# Designing a minibinder for chloramphenicol phosphotransferase

The target was chloramphenicol phosphotransferase from Lachnospiraceae.

Target sequence: MKRGKVIFLNGVSSSGKTTLAWKIQDLAKEPYYQISQDMFCEIWPGQFWTIMPEKIFNHTMSLMYSTVRMFVDKGENVVLDHVLLCDEKLKSDNGEATLQEFKEIMNDVKVLYVKVECPIEELQRREKLRGNREVGLAESQIELLNPQHDYDIVINTYNDNTEVSAKRILELIGHE

Starting binder: RPLISFEQIQYAQRKFLKALDEDPSLDYVDYETPSKSGDGSTAVVRVWKNADGDLALTIIELR

Predicted complex (target, then binder):
């Protein structure tokens, strides 16, 4: 059985990752499953969510990566929708080590690493319109993303057409 | 199910650490953040550093 592929989308809250993931699914010529950090944070262990949030988060991300690997081993493609941050002040944001962990788990898998960007002014506008996100959250995350050299491609959801971006990503990861 | 996202928890923790850098005498800080319910409710979260030095958080009110 042919092993699945992974499109790794990393970007701050409100950057347009989910919309891009959906467009990728719409344009792909083979199935892609969306797996997201948000989905895994909704599979929460009750009271421990607030009692030891950093430990729970780190473990939950590790479970998510193992789940992505399981899909891939069964021949399924995945688009991963992630907010991976590098903040040395928080125990839950060791993004350089966490990205290395993901790369080790996927060492024999085709993965396309995509940085999803959006200008700060547009992020602020999107946060206000959504109403269910605290204003300033995405701004706090912008400088915490991994450096540009950790990615295969950078997408700007404000300046770039989403359909064009999705087609470019699918071209780079390869169609079958 | 959680009333706030982990990203909101992290943001509150970052704000608290910044406040603590400016005033090390702070015992805790309370922040307002939108609840995930989508009904316009607001959660009030309390952030502090516990005896072990770990950041802790609790929701003290839903408005």
């Amino acid at each position: 059985m042919k092993r699945g592929k992974v499109i790794f989308l990393n970007g701050v809250s409100s950057s347009g990752k989910t919309t891009l993931a959906w467009k990728i699914q719409d344009l792909a010529k083979e199935p892609y499953y969306q797996i997201s950090q948000d989905m895994f944070c909704e599979i929460w262990p009750g009271q421990f969510w607030t009692i030891m949030p950093e430990k729970i988060f780190n473990h939950t991300m590790s479970l998510m990566y193992s789940t992505v690997r399981m899909f891939v081993d069964k021949g399924e493609n995945v688009v991963l929708d992630h907010v991976l941050l590098c903040d040395e002040k928080l125990k839950s944001d060791n993004g350089e080590a966490t990205l290395q962990e993901f790369k080790e788990i996927m060492n024999d898998v085709k993965v396309l690493y995509v940085k999803v960007e959006c200008p700060i002014e547009e992020l602020q506008r999107r946060e206000k319109l959504r109403g269910n996100r605290e204003v300033g959250l995405a701004e706090s995350q912008i400088e915490l993303l991994n450096p540009q050299h950790d990615y295969d491609i950078v997408i700007n959801t404000y300046n770039d057409n989403t359909e064009v971006s999705a087609k470019r990503i699918l071209e780079l990861i390869g169609h079958e | 199910r959680p009333l706030i996202s982990f990203e909101q928890i992290q943001y509150a923790q970052r704000k608290f650490l910044k406040a603590l850098d400016e005033d090390p005498s702070l015992d805790y800080v309370d922040y307002e953040t939108p609840s995930k319910s989508g009904d316009g409710s607001t959660a009030v979260v309390r952030v502090w550093k516990n005896a072990d030095g770990d950041l802790a958080l609790t929701i003290i009110e839903l408005r």

All structures and binding outcomes here were computed predictions, and none was measured experimentally.

## 1. S5H, E7D and Q13L

Binder S5 grazed target W49, and Q13 grazed target P53, E54 and L90. Binder E7 met target V83 and L137 and formed a salt bridge with R133, close to the like-charged D38.

The variant outperformed the start in silico and became the incumbent. H5 hydrogen-bonded to target N132 and R133, D7 kept the salt bridge farther from D38, and L13 packed against P53, E54 and L90. Any of these could have helped.

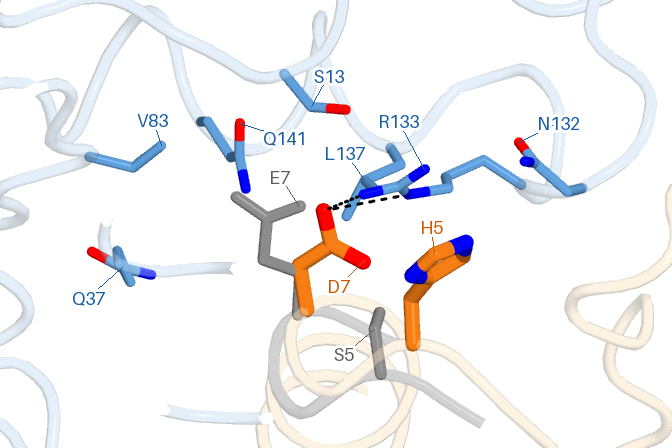
E7D and S5H near target N132, R133 and L137, with old side chains gray, new ones orange and target residues blue. Throughout, dashed lines are the polar contacts of just the one model drawn; the text goes by what most predictions agree on, which may be fewer bonds.

## 2. Q8N and Q10L

Binder Q8 lay against target R133 and E134 and hydrogen-bonded to the E134 backbone, while Q10 hydrogen-bonded to target D93.

This pair ranked better and was carried forward. N8 bonded to the backbones of both target N132 and E134, and L10 packed on target F57. A shorter amide may have suited the loop, or leucine the aromatic ring, although binder D7 now sat near target D38.

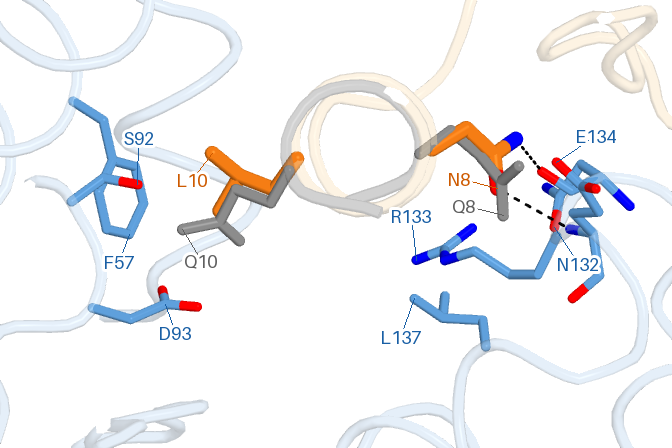
Q8N and Q10L with target F57, D93, N132 and E134.

## 3. S35R and L55V

Binder S35 only brushed target G131 and N132, and L55 rested on target E54.

The ranking hardly moved, so the incumbent stayed. R35 made no more contact than serine had, and V55 merely skimmed target I51, M52 and P53. Neither position appeared to contribute much.

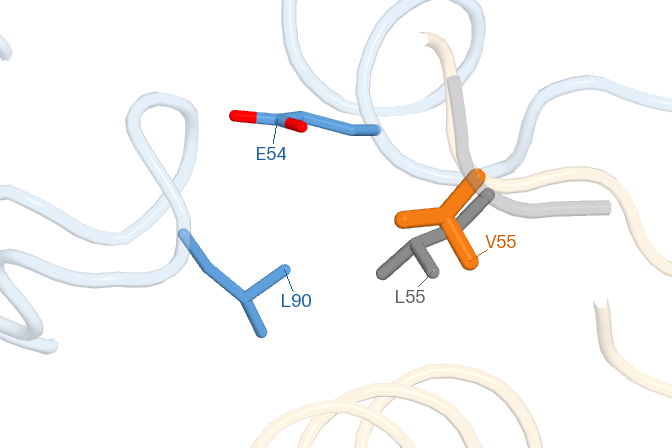
L55V with target E54 and L90.

## 4. Y11H, R14K and T33I

Binder Y11 packed against target E134, G136, L137 and S140 and hydrogen-bonded to the G136 backbone. Binder R14 paired with target D93 and touched L144, while T33 scarcely reached target E134.

The variant ranked level with the incumbent and was not kept. H11 bonded to target E134 and retained L137, K14 preserved the D93 salt bridge, and I33 had no lasting contact. Keeping a ring and a positive charge probably made these changes tolerable.

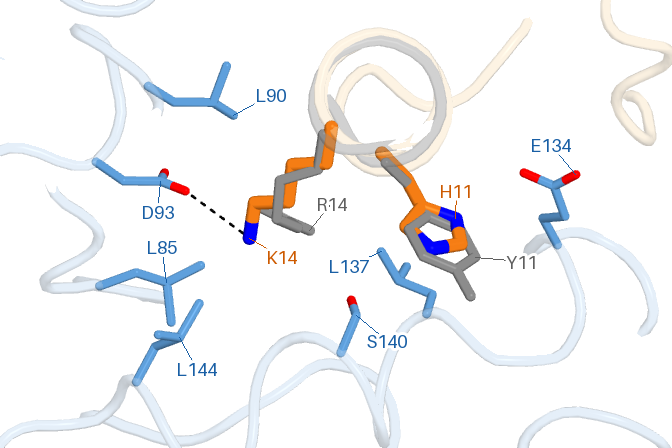
R14K and Y11H with target D93, E134 and L137.

## 5. F6Y, R14L and L57V

Binder F6 sat against target C41, W49 and F57, and R14 contacted target D93 and L144. Binder L57 packed on target T50 and shared a backbone hydrogen bond with it.

The variant underperformed badly in silico and was dropped. Y6 hydrogen-bonded to target D38, L14 lost the salt bridge, and V57 kept only the backbone bond. Burying a hydroxyl or removing the charge may have been costly, but the effects could not be separated.

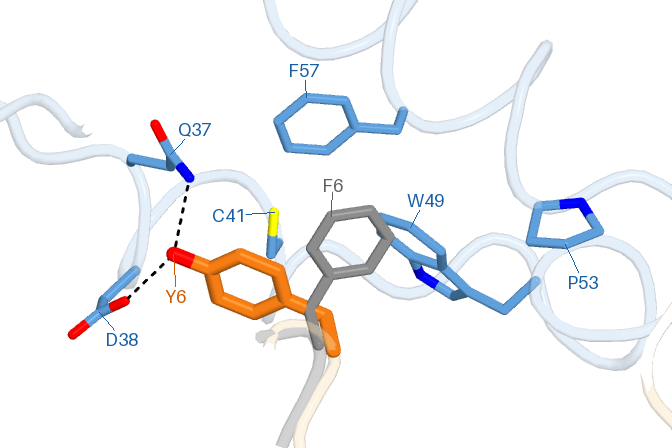
F6Y with target D38, C41, W49 and F57.

## 6. E32W

Binder E32 made only glancing contact with target E134.

The ranking was essentially unchanged, and the incumbent remained. W32 was just as peripheral, suggesting that the large ring had little to pack against.

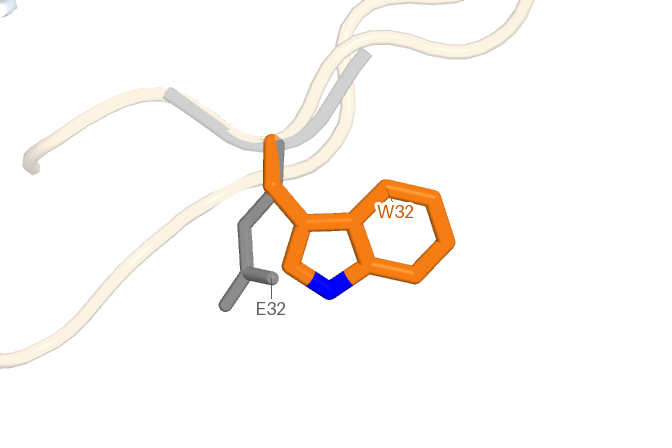
E32W, with no target residue close enough to be drawn.

## 7. L10I

Binder L10 packed against target F57.

Isoleucine ranked about the same and was not adopted. I10 left target F57 and lightly touched P53, L90, S92 and D93. The F57 contact itself therefore seemed dispensable when a similarly hydrophobic side chain occupied the position.

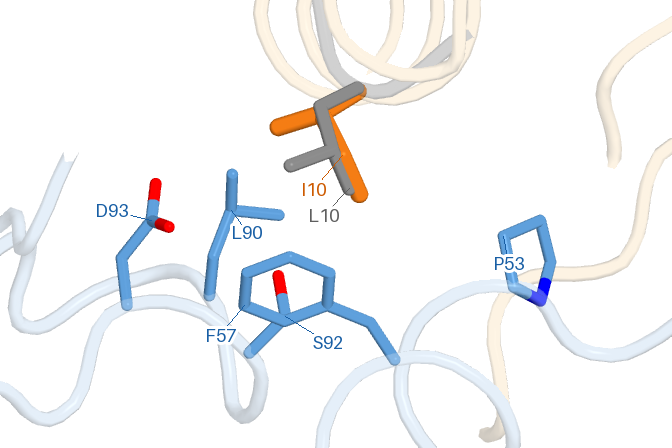
L10I with target P53, F57, L90, S92 and D93.

## 8. L10E and L57R

These mutations replaced binder L10, next to target F57, and binder L57, which lay on target T50 and bonded to its backbone.

The variant ranked far worse and was discarded. Its predicted placement was too uncertain for contacts to be interpreted. Putting charges at nonpolar contacts was a plausible cause, though neither mutation was isolated.

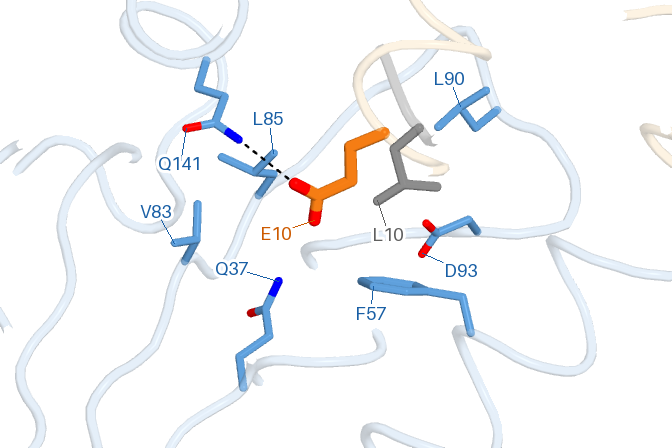
L10E with target F57, L85, L90 and D93.

## 9. L10T

Threonine replaced binder L10, the neighbor of target F57.

It underperformed in silico, and leucine stayed. T10 only grazed target L90 and S92. Because the similarly branched isoleucine had been tolerated, smaller size or greater polarity was the likelier problem.

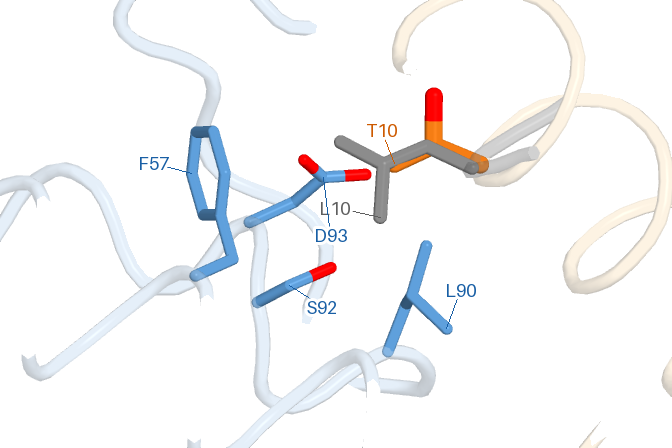
L10T with target F57, L90, S92 and D93.

## 10. H5S, D7Q and K36A

Binder H5 hydrogen-bonded to target R133, and D7 formed a salt bridge with R133 while touching L137 and lying near D38. Binder K36 paired with target E42 and bonded through its backbone to N132.

The incumbent held, as this variant ranked worse. S5 barely reached the target, Q7 hydrogen-bonded to target Q141, and A36 kept only its backbone bond. The lost polar contacts probably outweighed any relief from repulsion by D38.

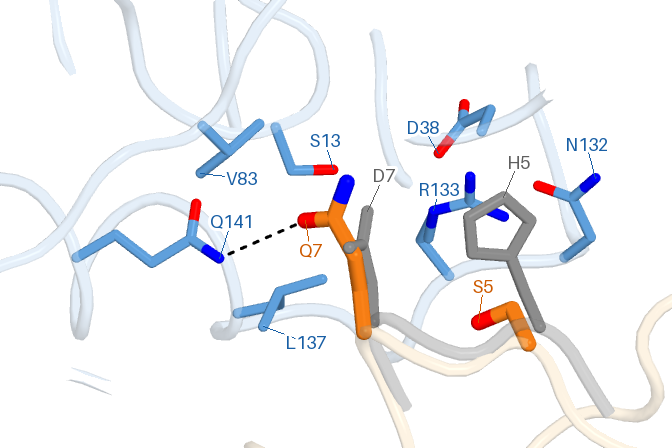
D7Q and H5S with target D38, R133 and Q141.

## 11. R1V

Binder R1, at the chain's tip, leaned on target W44.

The mutation made no appreciable difference to the ranking and was set aside. V1 had no persistent target contact, so the terminal interaction apparently mattered little.

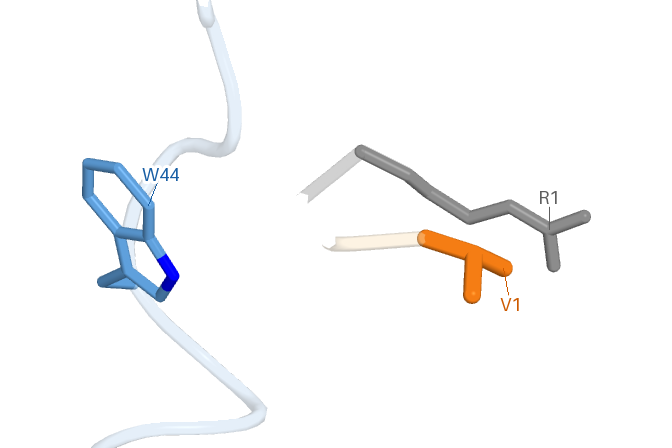
R1V with target W44.

## 12. L10M and R14N

Binder L10 touched target F57, while R14 paired with target D93 and packed on L144.

This variant ranked worse and was not retained. M10 only skimmed the target, and N14 hydrogen-bonded to target D87 in place of arginine's contacts. Looser packing or the missing charge could have explained the decline.

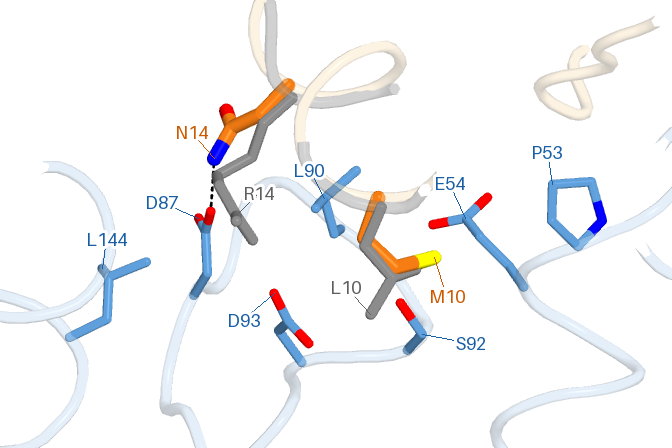
R14N and L10M with target D87, L90, D93 and L144.

## 13. Y11F

Binder Y11 covered target E134, G136, L137 and S140, with a hydrogen bond to the G136 backbone.

Phenylalanine performed comparably in silico, leaving the incumbent in place. F11 kept the packing without the hydrogen bond, suggesting that the hydroxyl added little.

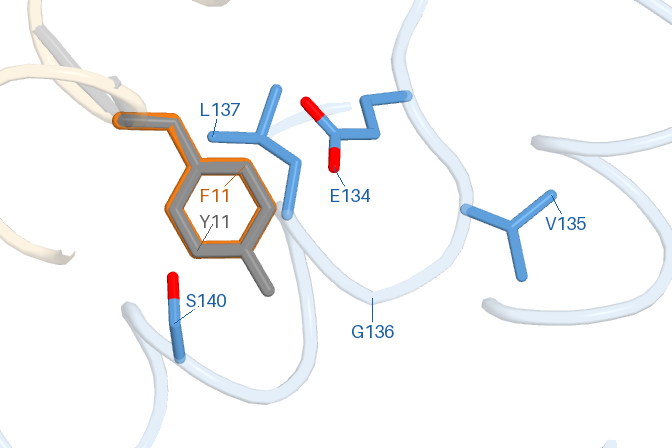
Y11F with target E134, G136, L137 and S140.

## 14. D54S

Binder D54 formed a salt bridge with target K91.

The variant ranked no better or worse, and aspartate stayed. S54 just brushed target E54, and binder L55 gained a backbone bond to that residue. Binder R14 also lost its contacts with target D93 and L144, so neither salt bridge looked indispensable.

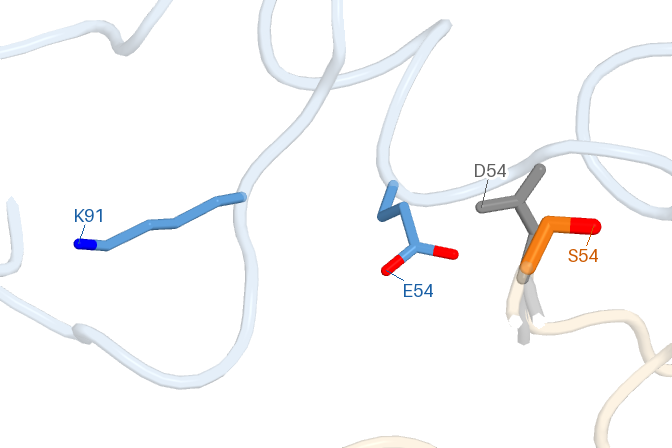
Binder mutation D54S with target E54 and K91.

## 15. L17V

Binder L17 packed against target K89 and L90.

Valine outperformed leucine in silico, giving a new incumbent. V17 retained only target K89, and binder L13 also lost touch with target L90. The contacts did not explain the gain.

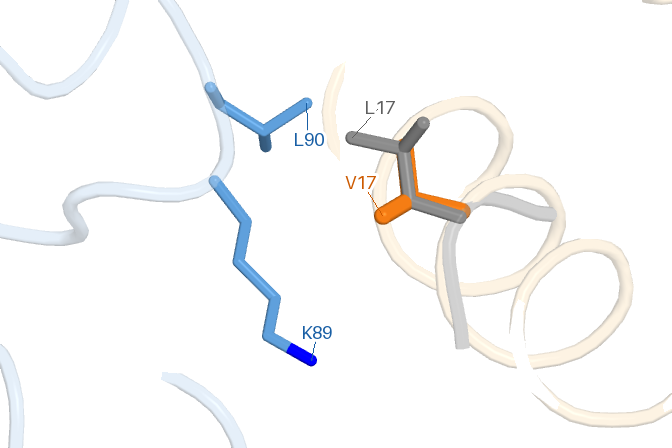
L17V with target K89 and L90.

## 16. A56L

Binder A56, on the third strand, barely reached target T50, I51 and P53.

The variant ranked better and took over as incumbent. L56 packed on target T50 and M52, binder T58 hydrogen-bonded to target T50, and binder I59 gained a backbone bond with target W49. The larger side chain probably seated the strand more snugly, despite lost salt bridges from binder D54 to target K55 and K91 and from binder R14 to target D87.

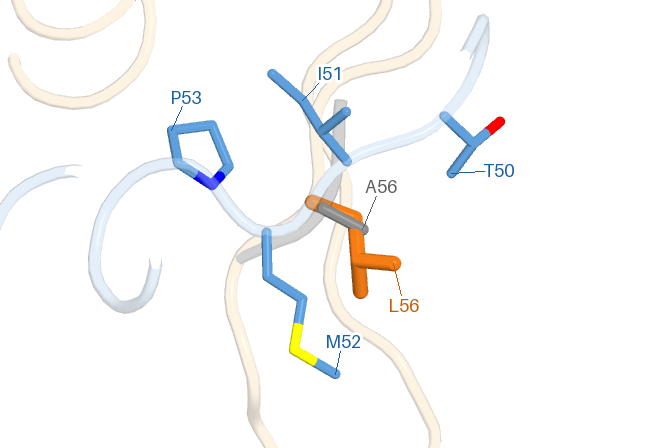
A56L with target T50, I51, M52 and P53.

## 17. G38N and T58V

Binder G38 lightly touched target R130, G131 and N132. Binder T58 both packed on and hydrogen-bonded to target T50.

Together the mutations underperformed in silico and were rejected. N38 bonded to the target R130 backbone, while V58 kept the packing without the hydrogen bond. Backbone bonds from binder K36 to target N132 and binder I59 to target W49 also vanished, so either mutation may have unsettled its surroundings.

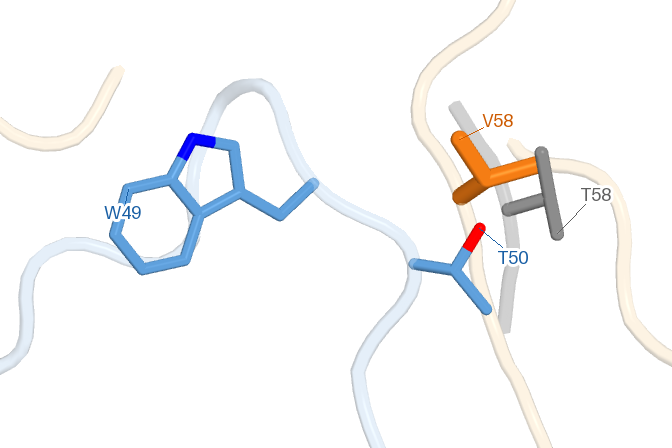
T58V with target W49 and T50.

## 18. F6Y, R14Y and L57R

Binder F6 nestled against target C41, P53, I56 and F57, and R14 contacted target L90, D93, S140 and L144. Binder L57 packed on target P53 and shared a backbone bond with I51.

This combination ranked far worse, leaving the incumbent unchanged. Y6 bonded to target Q37 and D38, Y14 lost the D93 salt bridge, and R57 barely contacted the target. F6Y, L57R and an uncharged position 14 had each appeared in earlier poor variants, but never alone, so the cause remained uncertain.

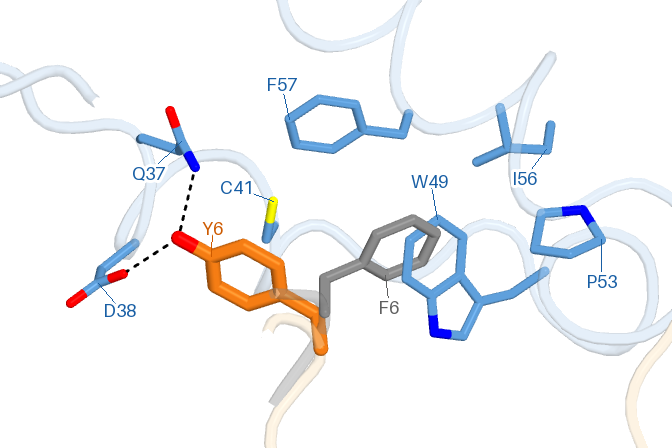
F6Y with target Q37, D38, C41, I56 and F57.

## 19. N8D, Y11H and W48F

Binder N8 bonded to the target N132 and E134 backbones, Y11 packed across target E134, G136, L137 and S140 and bonded to G136, and W48 grazed target T50.

The variant underperformed by a wide margin in silico and was dropped. D8 lost the N132 bond and brought a negative charge near target E134. H11 kept the packing and bonded to E134, and F48 packed on T50. Since Y11H had been tolerated in variant 4, repulsion at position 8 was a reasonable but unproven explanation.

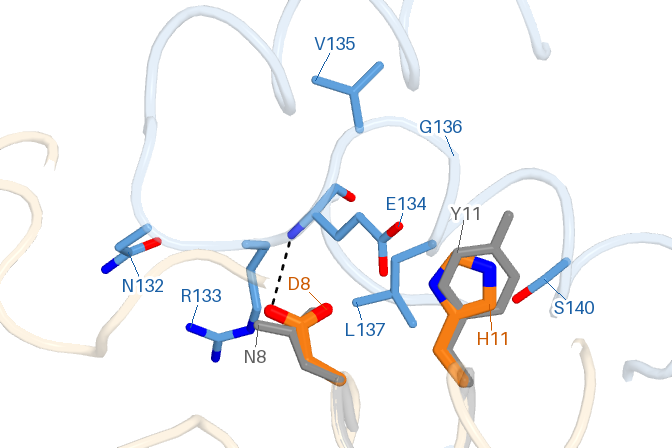
Y11H and N8D with target N132, E134, G136 and L137.

## The final design and what the predictions favor

The best design was variant 16, carrying S5H, E7D, Q8N, Q10L, Q13L, L17V and A56L. It ranked far better than the start, with a confidently predicted interface.

Final binder: RPLIHFDNILYALRKFVKALDEDPSLDYVDYETPSKSGDGSTAVVRVWKNADGDLLLTIIELR

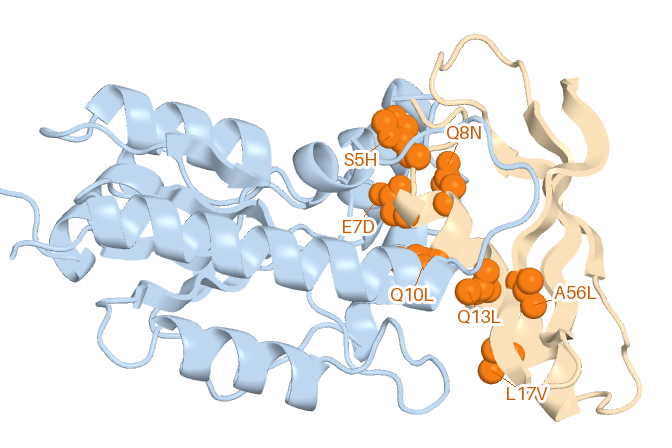
The final complex, with the target pale blue, the binder pale orange and side chains that differ from the start as orange spheres.

The predictions favored a binder helix with nonpolar side chains toward target P53 and F57: phenylalanine at 6, leucine or isoleucine at 10, and leucine at 13. Toward the target loop from N132 to E134, they favored histidine at 5, aspartate at 7 and a neutral amide at 8. Position 11 accepted tyrosine or phenylalanine against target L137, and position 14 fared best with a positive charge near target D93. Valine was preferred to leucine at 17. Along target W49 to P53, the favored binder strand had leucines at 56 and 57 and threonine at 58.

The clearest single change to avoid was threonine at binder position 10. With evidence only from combined mutations, the predictions also disfavored tyrosine at 6, acids at 8 or 10, a neutral residue at 14, arginine at 57, and removing the polar contacts of 5, 7, 36 and 58.